The starting design is a 73-residue helical minibinder that lays its first two helices against the target, a HicB-like antitoxin domain-containing protein from Pseudomonadota. Every structure and binding effect I describe is a computed prediction, not a measurement.

Target sequence: MLSYPVILTPDTNGTLLVTCPDLPEVTTFGEDEAEALARAVDALETMIAARIDDREDVPLPSEPGEGQRAVRLSALTAAKVLLYAEMRAQGVRKAELARRLHWHMPQVDRLIDLNHASRLDQIEAALAALGKRLDVTVKAA

Starting binder: GDEERDAIEREQRKVIKRATKFFVKRSASEDEAYRLMGKFAAALKKRYGFVSDEIKEFIRDFLEKELEKKERQ

Modelled complex:
Amino acid sequence: MLSYPVILTPDTNGTLLVTCPDLPEVTTFGEDEAEALARAVDALETMIAARIDDREDVPLPSEPGEGQRAVRLSALTAAKVLLYAEMRAQGVRKAELARRLHWHMPQVDRLIDLNHASRLDQIEAALAALGKRLDVTVKAA
Amino acid sequence: GDEERDAIEREQRKVIKRATKFFVKRSASEDEAYRLMGKFAAALKKRYGFVSDEIKEFIRDFLEKELEKKERQ
């Protein structure tokens, strides 16, 4: 599970500014906490997708500071982000990963496309080619 | 050094472009987009420790360009 800390700051006009320590482009506001956090989820997902499209590093979440809230990525999105982060950490480009899997490049492209509903078994296969596996836990809400 | 500063400013420009396009796309009005831009500029300075006058001008110019493009569409 990937959860990014966010800081909510009251603005002089009664709204809540939301910023993310790990991703400066995640800046938004809402009229109340619920709207602010909902807009933060949208910004977070959009900005991470944009970084992946640009082949940029995606910072993994820092520890939340005292009093900070958190914005959670969906399990599928988190798995794709972690796959991309592992490829970056090992210096494994899309072509090399496709070669290891005996796949064509578009199959790897789709795994790191946050807008594509990828199959979990393909994500697991890609992580296995990187020497990694998913560990899944169900927690109380 | 000058190379570290240049690298930070290159990163700032990328962040500004991503954030500004999002602000224009998601804002209900130009006033909202300008308000977000001001808050974002302050947050950017807090994150990186500095924002040069050139970067401040880039933020303003890029936001105006993106708003103009949206108006024509």
């Amino acid at each position: 599970m990937l959860s990014y800390p966010v800081i909510l700051t009251p603005d002089t006009n009664g709204t809540l500014l939301v910023t993310c320590p790990d991703l400066p482009e995640v800046t938004t506001f809402g009229e109340d906490e619920a709207e602010a956090l909902a807009r933060a989820v949208d910004a977070l997902e959009t900005m991470i997708a944009a970084r992946i499209d640009d082949r940029e590093d995606v910072p993994l979440p820092s520890e939340p500071g005292e009093g900070q809230r958190a914005v959670r990525l969906s399990a599928l999105t988190a798995a794709k982000v972690l796959l991309y982060a592992e490829m970056r950490a090992q210096g494994v480009r899309k072509a090399e990963l496709a070669r290891r899997l005996h796949w064509h490049m578009p199959q790897v492209d789709r795994l790191i496309d946050l807008n594509h509903a990828s199959r979990l078994d393909q994500i697991e296969a890609a992580l296995a080619a990187l020497g990694k596996r998913l560990d899944v836990t169900v927690k109380a809400a | 050094g000058d190379e570290e500063r240049d690298a930070i400013e290159r990163e700032q420009r990328k962040v500004i472009k991503r954030a500004t396009k999002f602000f224009v796309k998601r804002s209900a009005s130009e006033d909202e987009a300008y308000r977000l831009m001001g808050k974002f500029a302050a947050a950017l300075k807090k994150r990186y420790g500095f924002v040069s006058d050139e970067i401040k001008e880039f933020i303003r110019d890029f936001l105006e360009k993106e708003l103009e493009k949206k108006e024509r569409q």

On binder helix 1, F22 rests against a target helix and R18 pairs with target E25. Helix 2 crosses the target's strands, placing L36 and F40 along target T27 to F29, and R35 and K39 beside target D11. Each design is made from and compared with the current lead, initially this starting sequence.

The first design is R47→I, on helix 2. The arginine hydrogen-bonds to the backbone of target P21 and D22 and lies against D22 and P24. Modelled in complex with the target, the variant seems no different as a binder, so the lead stays. Isoleucine keeps only the contact with target P24, which suggests that those hydrogen bonds add little net benefit.

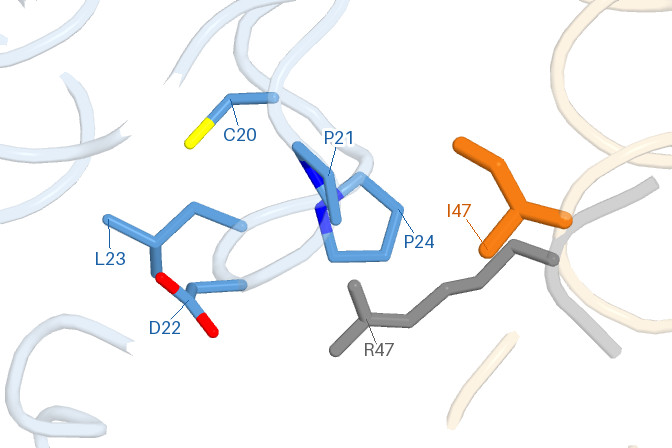
R47→I beside target P21, D22 and P24, with the old side chain gray, the new one orange and target residues blue. Each close-up shows one of several predicted models, with close polar atoms joined by dashes; the text follows the consensus of the predictions, so the two can differ.

Next come A19→E and F22→M, both on helix 1. A19 sits against target E25, while F22 covers target D42, A43, T46 and M47. In this variant, the predicted interaction is greatly weakened. No reliable pose emerges, but a plausible cause is crowding and repulsion from placing a glutamate right against target E25.

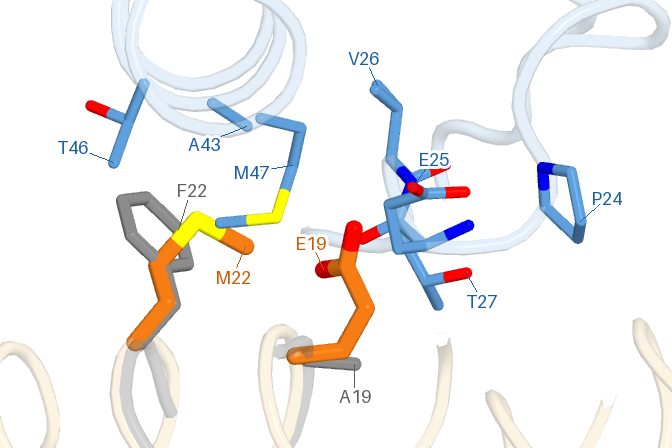
A19→E and F22→M laid onto the earlier design's pose, near target E25, A43, T46 and M47.

R35→I with R47→Y replaces two arginines on helix 2. R35 forms a salt bridge with target D11 and hydrogen-bonds to target N13 and T15, while R47 holds the loop around target P21. The prediction is that this is probably a better binder, and it becomes the current lead. Y47 lies against target P21 and P24, whereas I35 only grazes target F29. Aromatic rings pack well on prolines, which could explain the gain, although neither mutation is tested alone here.

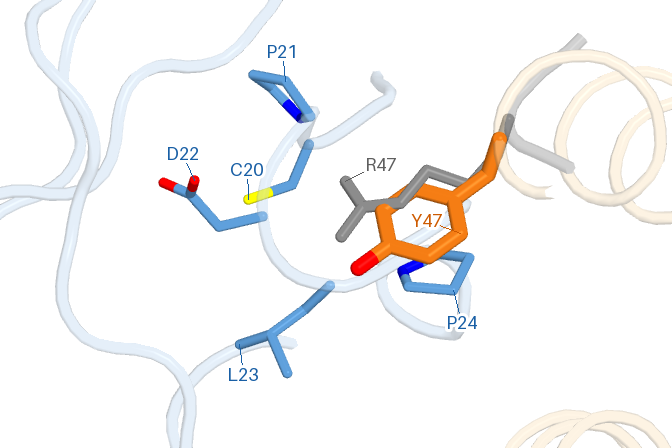
R47→Y at the target loop containing P21, D22 and P24.

R18→Y changes a helix 1 arginine that, in this lead, bridges to target E25 and D54 and lies along target A50 and the like-charged R51. With this mutation, predicted binding is far worse. Tyrosine keeps the packing and hydrogen-bonds to target D54, but it cannot form salt bridges, so the lost charge is the likely problem. On helix 2, E32 also loses target F29 and R39, and L36 loses target T28, though Y47 gains a hydrogen bond to the backbone of target P21.

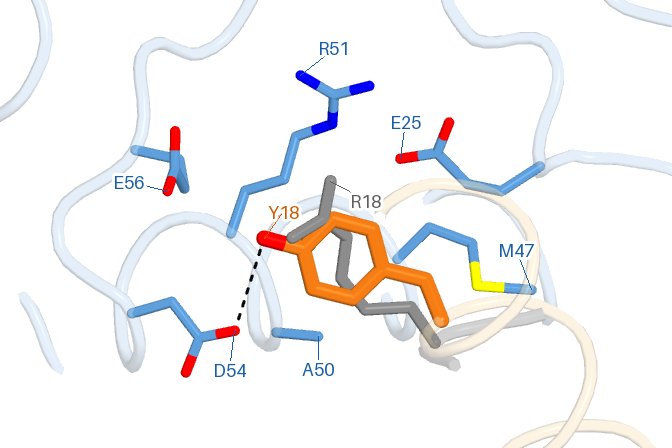
R18→Y among target E25, A50, R51 and D54.

Now take K39→Y with Y47→D. On helix 2, K39 pairs with target D11 and leans on target L17, while Y47 covers the two prolines. In the modelled complex, this looks like a much weaker binder. Y39 hydrogen-bonds to target D11 and touches target L17 and F29, but D47 hardly reaches target P24. Losing the charge pair and uncovering the prolines could both contribute.

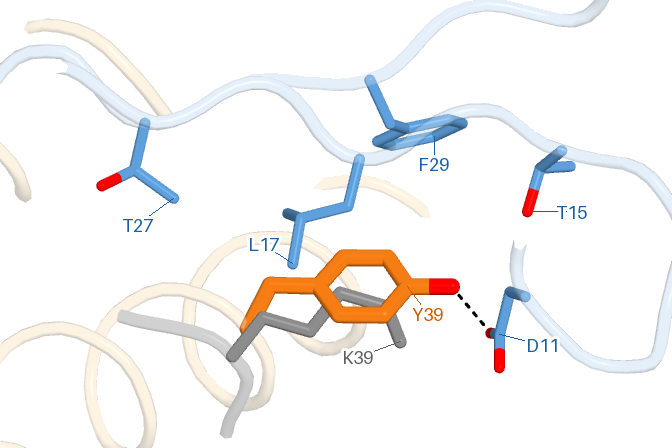
K39→Y near target D11, L17 and F29.

R18→F with L36→M alters the arginine between target E25 and D54 and the helix 2 leucine resting on target T28 and F29. The computed interaction is greatly weakened. There is no trustworthy pose to read contacts from, but the result fits the idea that a neutral ring cannot replace the charge of R18.

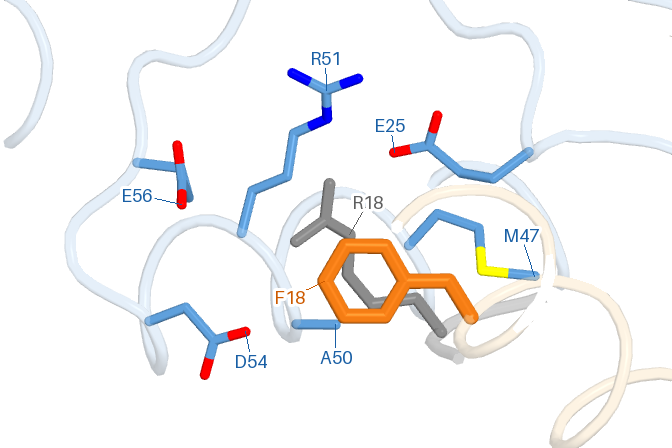
R18→F with target E25, A50, R51 and D54.

Another design combines V15→Y and R18→V on helix 1. V15 sits against target P24 and E25, next to the salt bridges of R18. The expectation is a much worse binder. Again the placement is uncertain, so I can only infer that valine leaves the target's acids unpaired and that tyrosine may be too bulky for its spot.

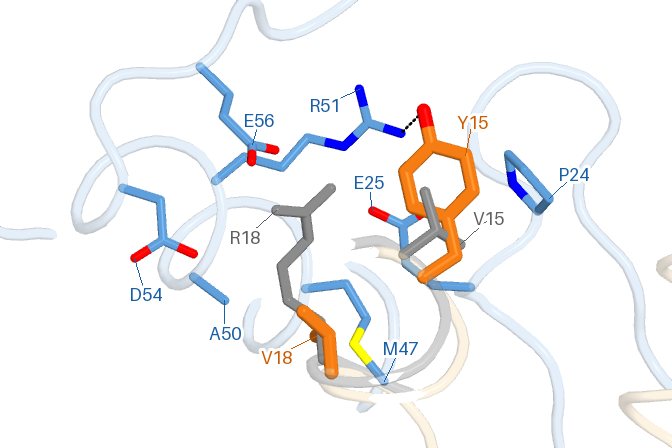
V15→Y and R18→V near target P24, E25, R51 and D54.

I35→N swaps out the isoleucine that just brushes target F29. Under this change, predicted binding is essentially unaffected, and the lead keeps I35. Asparagine finds no lasting partner, so neither residue seems to contribute much here. Elsewhere, L36 picks up target T27 and E32 loses its salt bridge to target R39.

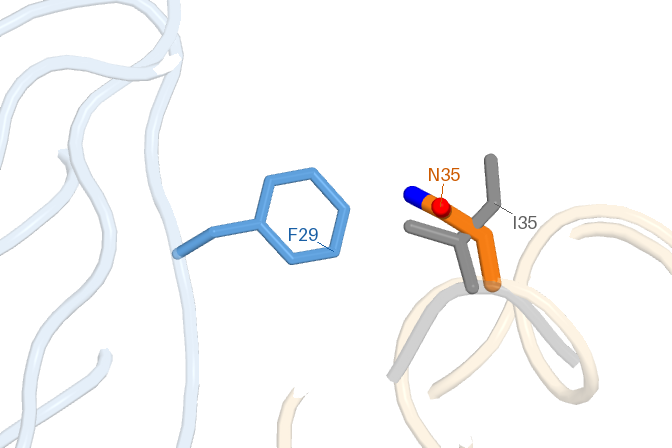
I35→N beside target F29.

F22→M now appears alone, replacing the ring that covers target D42, A43, T46 and M47. Modelled with the target, it seems about as good a binder, and F22 stays. Methionine keeps all but target D42, so a large nonpolar side chain apparently suffices. This also points to A19→E as the likely culprit in the earlier pair, although the lead has changed since.

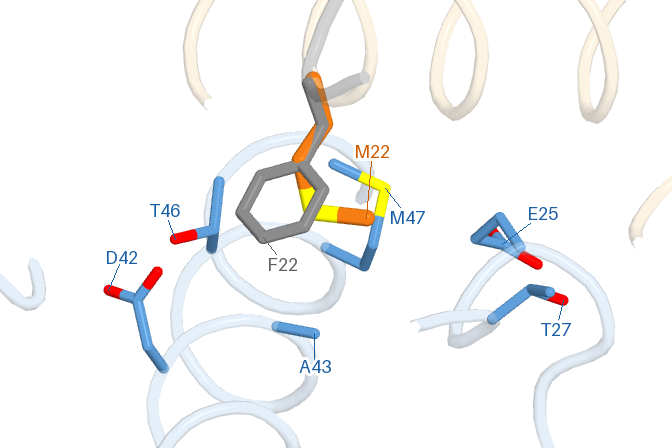
F22→M against target D42, A43, T46 and M47.

R18→Y with F22→T changes both the arginine pairing with target E25 and D54 and that same ring. Here the predicted interaction is sharply weakened. Y18 touches the same neighbours without salt bridges, and T22 reaches only target T46 and M47. Since R18→Y is already very costly alone, I can't tell how much the smaller threonine adds.

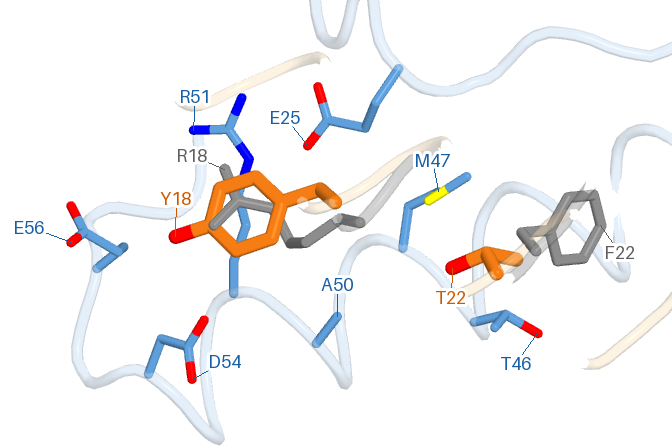
R18→Y and F22→T near target E25, T46, M47 and D54.

F22→E with K39→E puts acids in place of the ring on the target helix and the lysine paired with target D11. By prediction, this is a far worse binder. E22 still touches target T46 and M47, and E39 target L17, but the bridge to D11 is gone. So are the bridges from R26 to target D42 and from E32 to target R39, along with the contact between F40 and target T27. Both new charges land near target aspartates, making repulsion a likely factor.

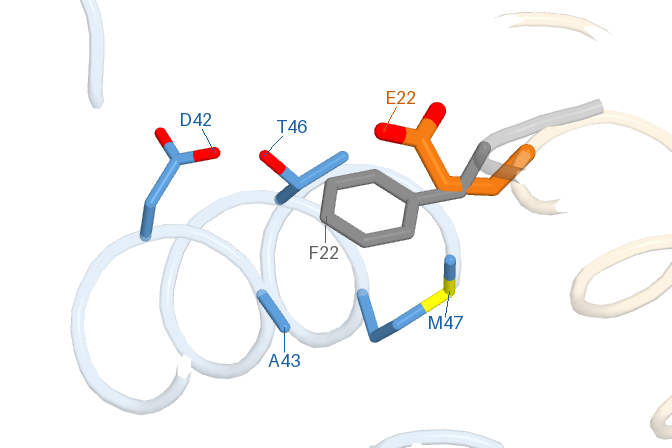
F22→E facing target D42, A43, T46 and M47.

A43→N concerns the binder's own A43, on helix 2, which only skims target T19 and T27. With this mutation, modelled binding is better, and N43 joins I35 and Y47 in the current lead. Asparagine settles against target T19, while E32 loses its bridge to target R39. The longer polar side chain probably fills space beside the threonine that alanine leaves open.

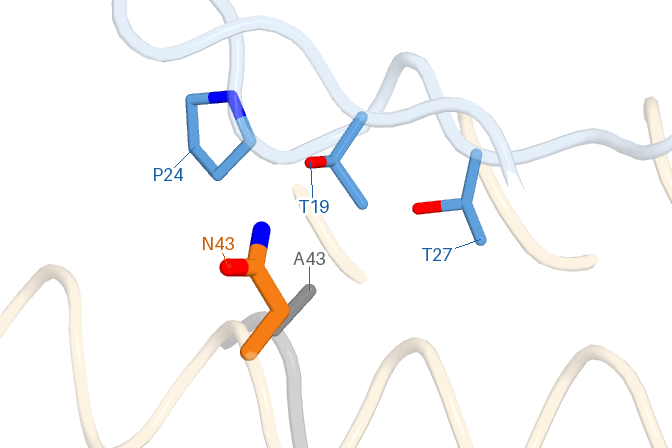
A43→N near target T19, P24 and T27.

V15→I with K65→Y enlarges the valine on target P24 and E25 and changes a helix 3 lysine that has no regular target contact. The modelled variant is seemingly no different as a binder, so neither mutation is kept. I15 has the same partners, Y65 stays off the interface, and N43 gains a hydrogen bond to the backbone of target P24. Position 15 appears to have room for one more carbon.

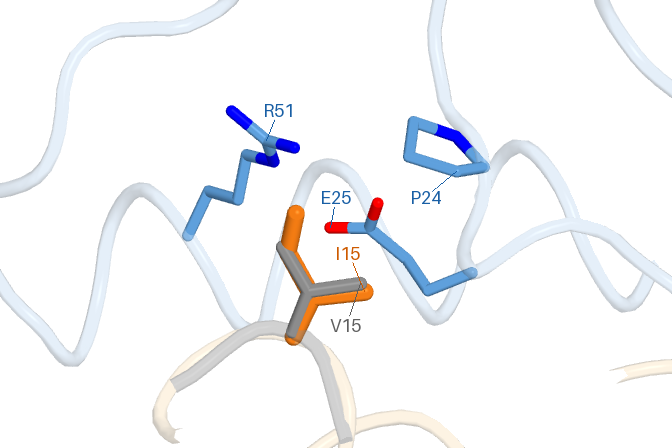
V15→I beside target P24, E25 and R51.

Next is L36→T with Y47→L. In the current lead, L36 spans target T27, T28 and F29, and Y47 rests on target P24. The predicted interaction is weakened in this variant. L47 still meets target P24, but T36 retains only target F29. Reduced coverage of the target surface is a reasonable explanation, though losing the tyrosine ring may matter too.

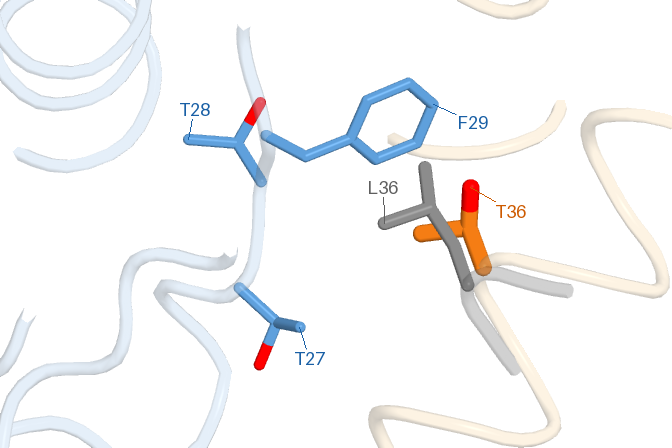
L36→T over target T27, T28 and F29.

F23→N with E32→M replaces a helix 1 ring lying on target T27 and a helix 2 glutamate touching target F29. This is computed to be a much worse binder. M32 maintains the contact with target F29, whereas N23 scarcely meets target T27, and N43 adds a hydrogen bond to the backbone of target P24. I suspect the loss of nonpolar character at 23, but the two mutations are not separated.

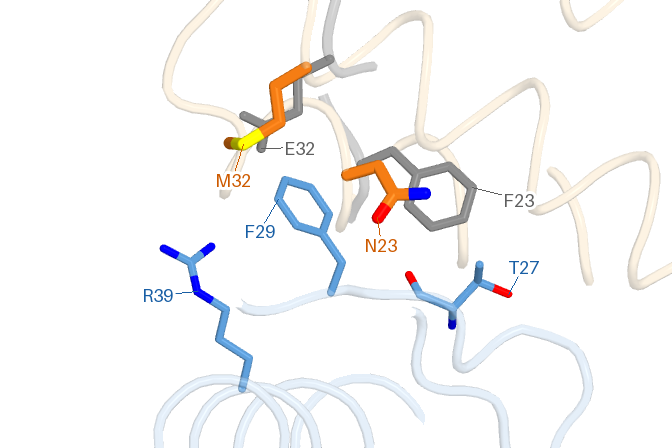
F23→N and E32→M near target T27, F29 and R39.

F23→E with K39→E changes the same ring on target T27, plus the lysine that contacts target D11 and L17. Under this pair, predicted binding is far worse. The complex has no dependable pose, but chemically I would expect trouble both from charging a nonpolar position and from facing target D11 with another acid.

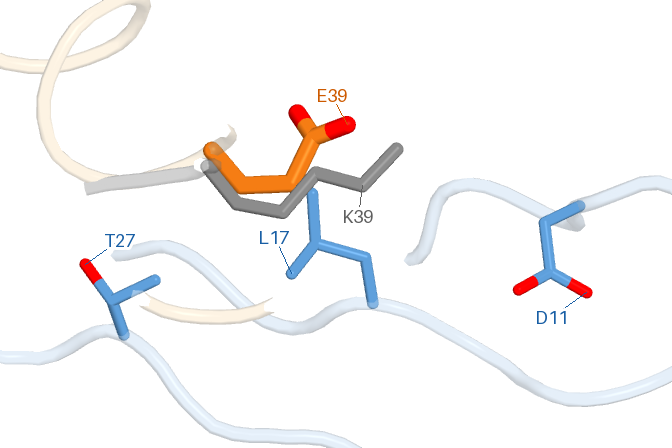
K39→E near target D11, L17 and T27.

F23→I with I35→R trades the ring on target T27 for a branched side chain and restores arginine at 35, where isoleucine now has no consistent partner. Modelled in the complex, this seems a stronger binder, and it becomes the current lead. R35 bridges to target D11, hydrogen-bonds to target T12 and lies against target N13. I23 only brushes target T27, and binder E11 loses its bridge to target R51. The arginine's contacts plausibly drive the gain, which would suggest that the earlier R35→I and R47→Y pair gains in spite of removing it.

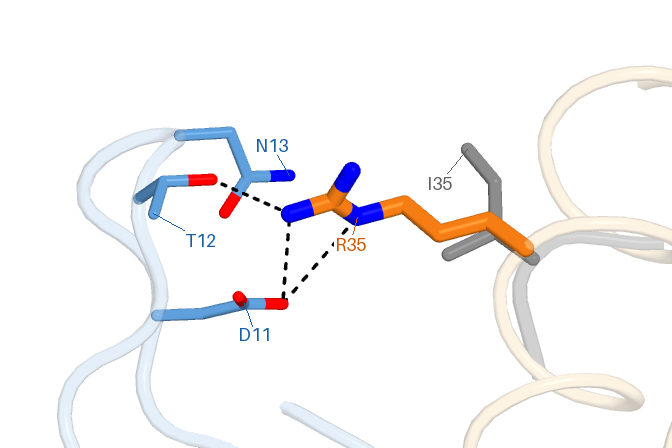
I35→R beside target D11, T12 and N13.

R35→K with E66→W changes that arginine on target D11, T12 and N13, along with a helix 3 glutamate that makes no stable target contact. In this variant, the modelled interaction is greatly weakened. K35 keeps only the salt bridge, and W66 remains off the interface. Lysine lacks arginine's broad hydrogen-bonding head, but the contacts don't fully explain so large a drop, since earlier leads manage with isoleucine. W66 might also disturb the binder itself.

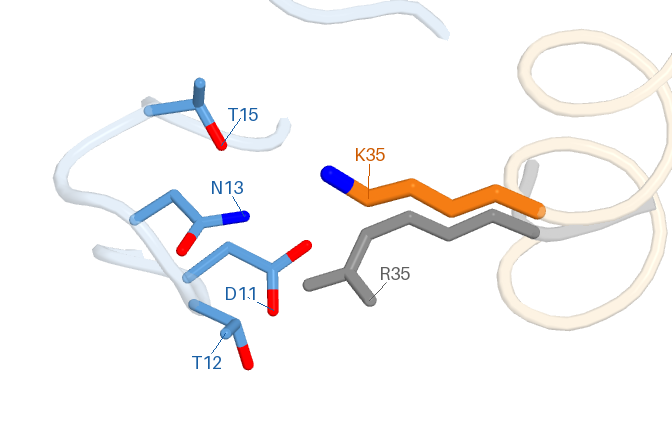
R35→K near target D11, T12, N13 and T15.

F22→H with N43→S alters the ring on the target helix and the asparagine against target T19. The prediction is probably a worse binder. H22 hydrogen-bonds to target D42 and keeps target A43, T46 and M47, while S43 makes only glancing contact with target T19 and P24. A more polar ring, a shorter reach at 43, or both could be responsible.

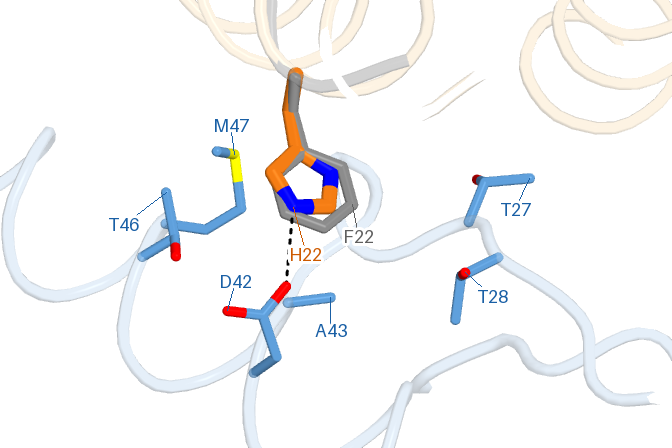
F22→H against target D42, A43, T46 and M47.

The best design overall is therefore the one made by F23→I with I35→R. It differs from the start by F23→I, A43→N and R47→Y, has a confidently modelled interface, and is predicted to bind far better than the starting design.

Final binder: GDEERDAIEREQRKVIKRATKFIVKRSASEDEAYRLMGKFAANLKKYYGFVSDEIKEFIRDFLEKELEKKERQ

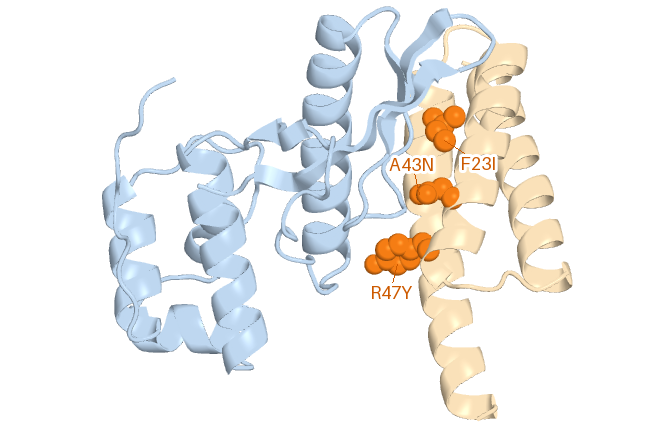
The whole final complex, with the target pale blue, the binder pale orange and the side chains that differ from the start as orange spheres.

For this target, the predictions favor positive charges facing its acidic residues. Keep R18 between target E25 and D54, and K39 at target D11: every design replacing either is predicted to bind far worse, though only R18 is changed alone. Arginine also looks preferable at 35, where it reaches target D11, T12 and N13, but it is not indispensable.

Around those charges, they favor nonpolar packing: phenylalanine or methionine at 22 on the target helix, valine or isoleucine at 15 on target P24 and E25, and leucine at 36 over target T28 and F29. Tyrosine suits 47 beside target P24, and 23 seems to need a hydrophobic residue, although the support for L36, Y47 and position 23 comes from paired mutations. Asparagine at 43, against target T19, is the one predicted gain traced to a single mutation.

The predictions argue against acids at binder positions 19, 22, 23, 39 and 47, against neutral replacements for R18, and more tentatively against small polar residues at 22, 23 and 36. What they favor overall is well-filled packing across both helices, with the basic side chains still reaching the target's acids.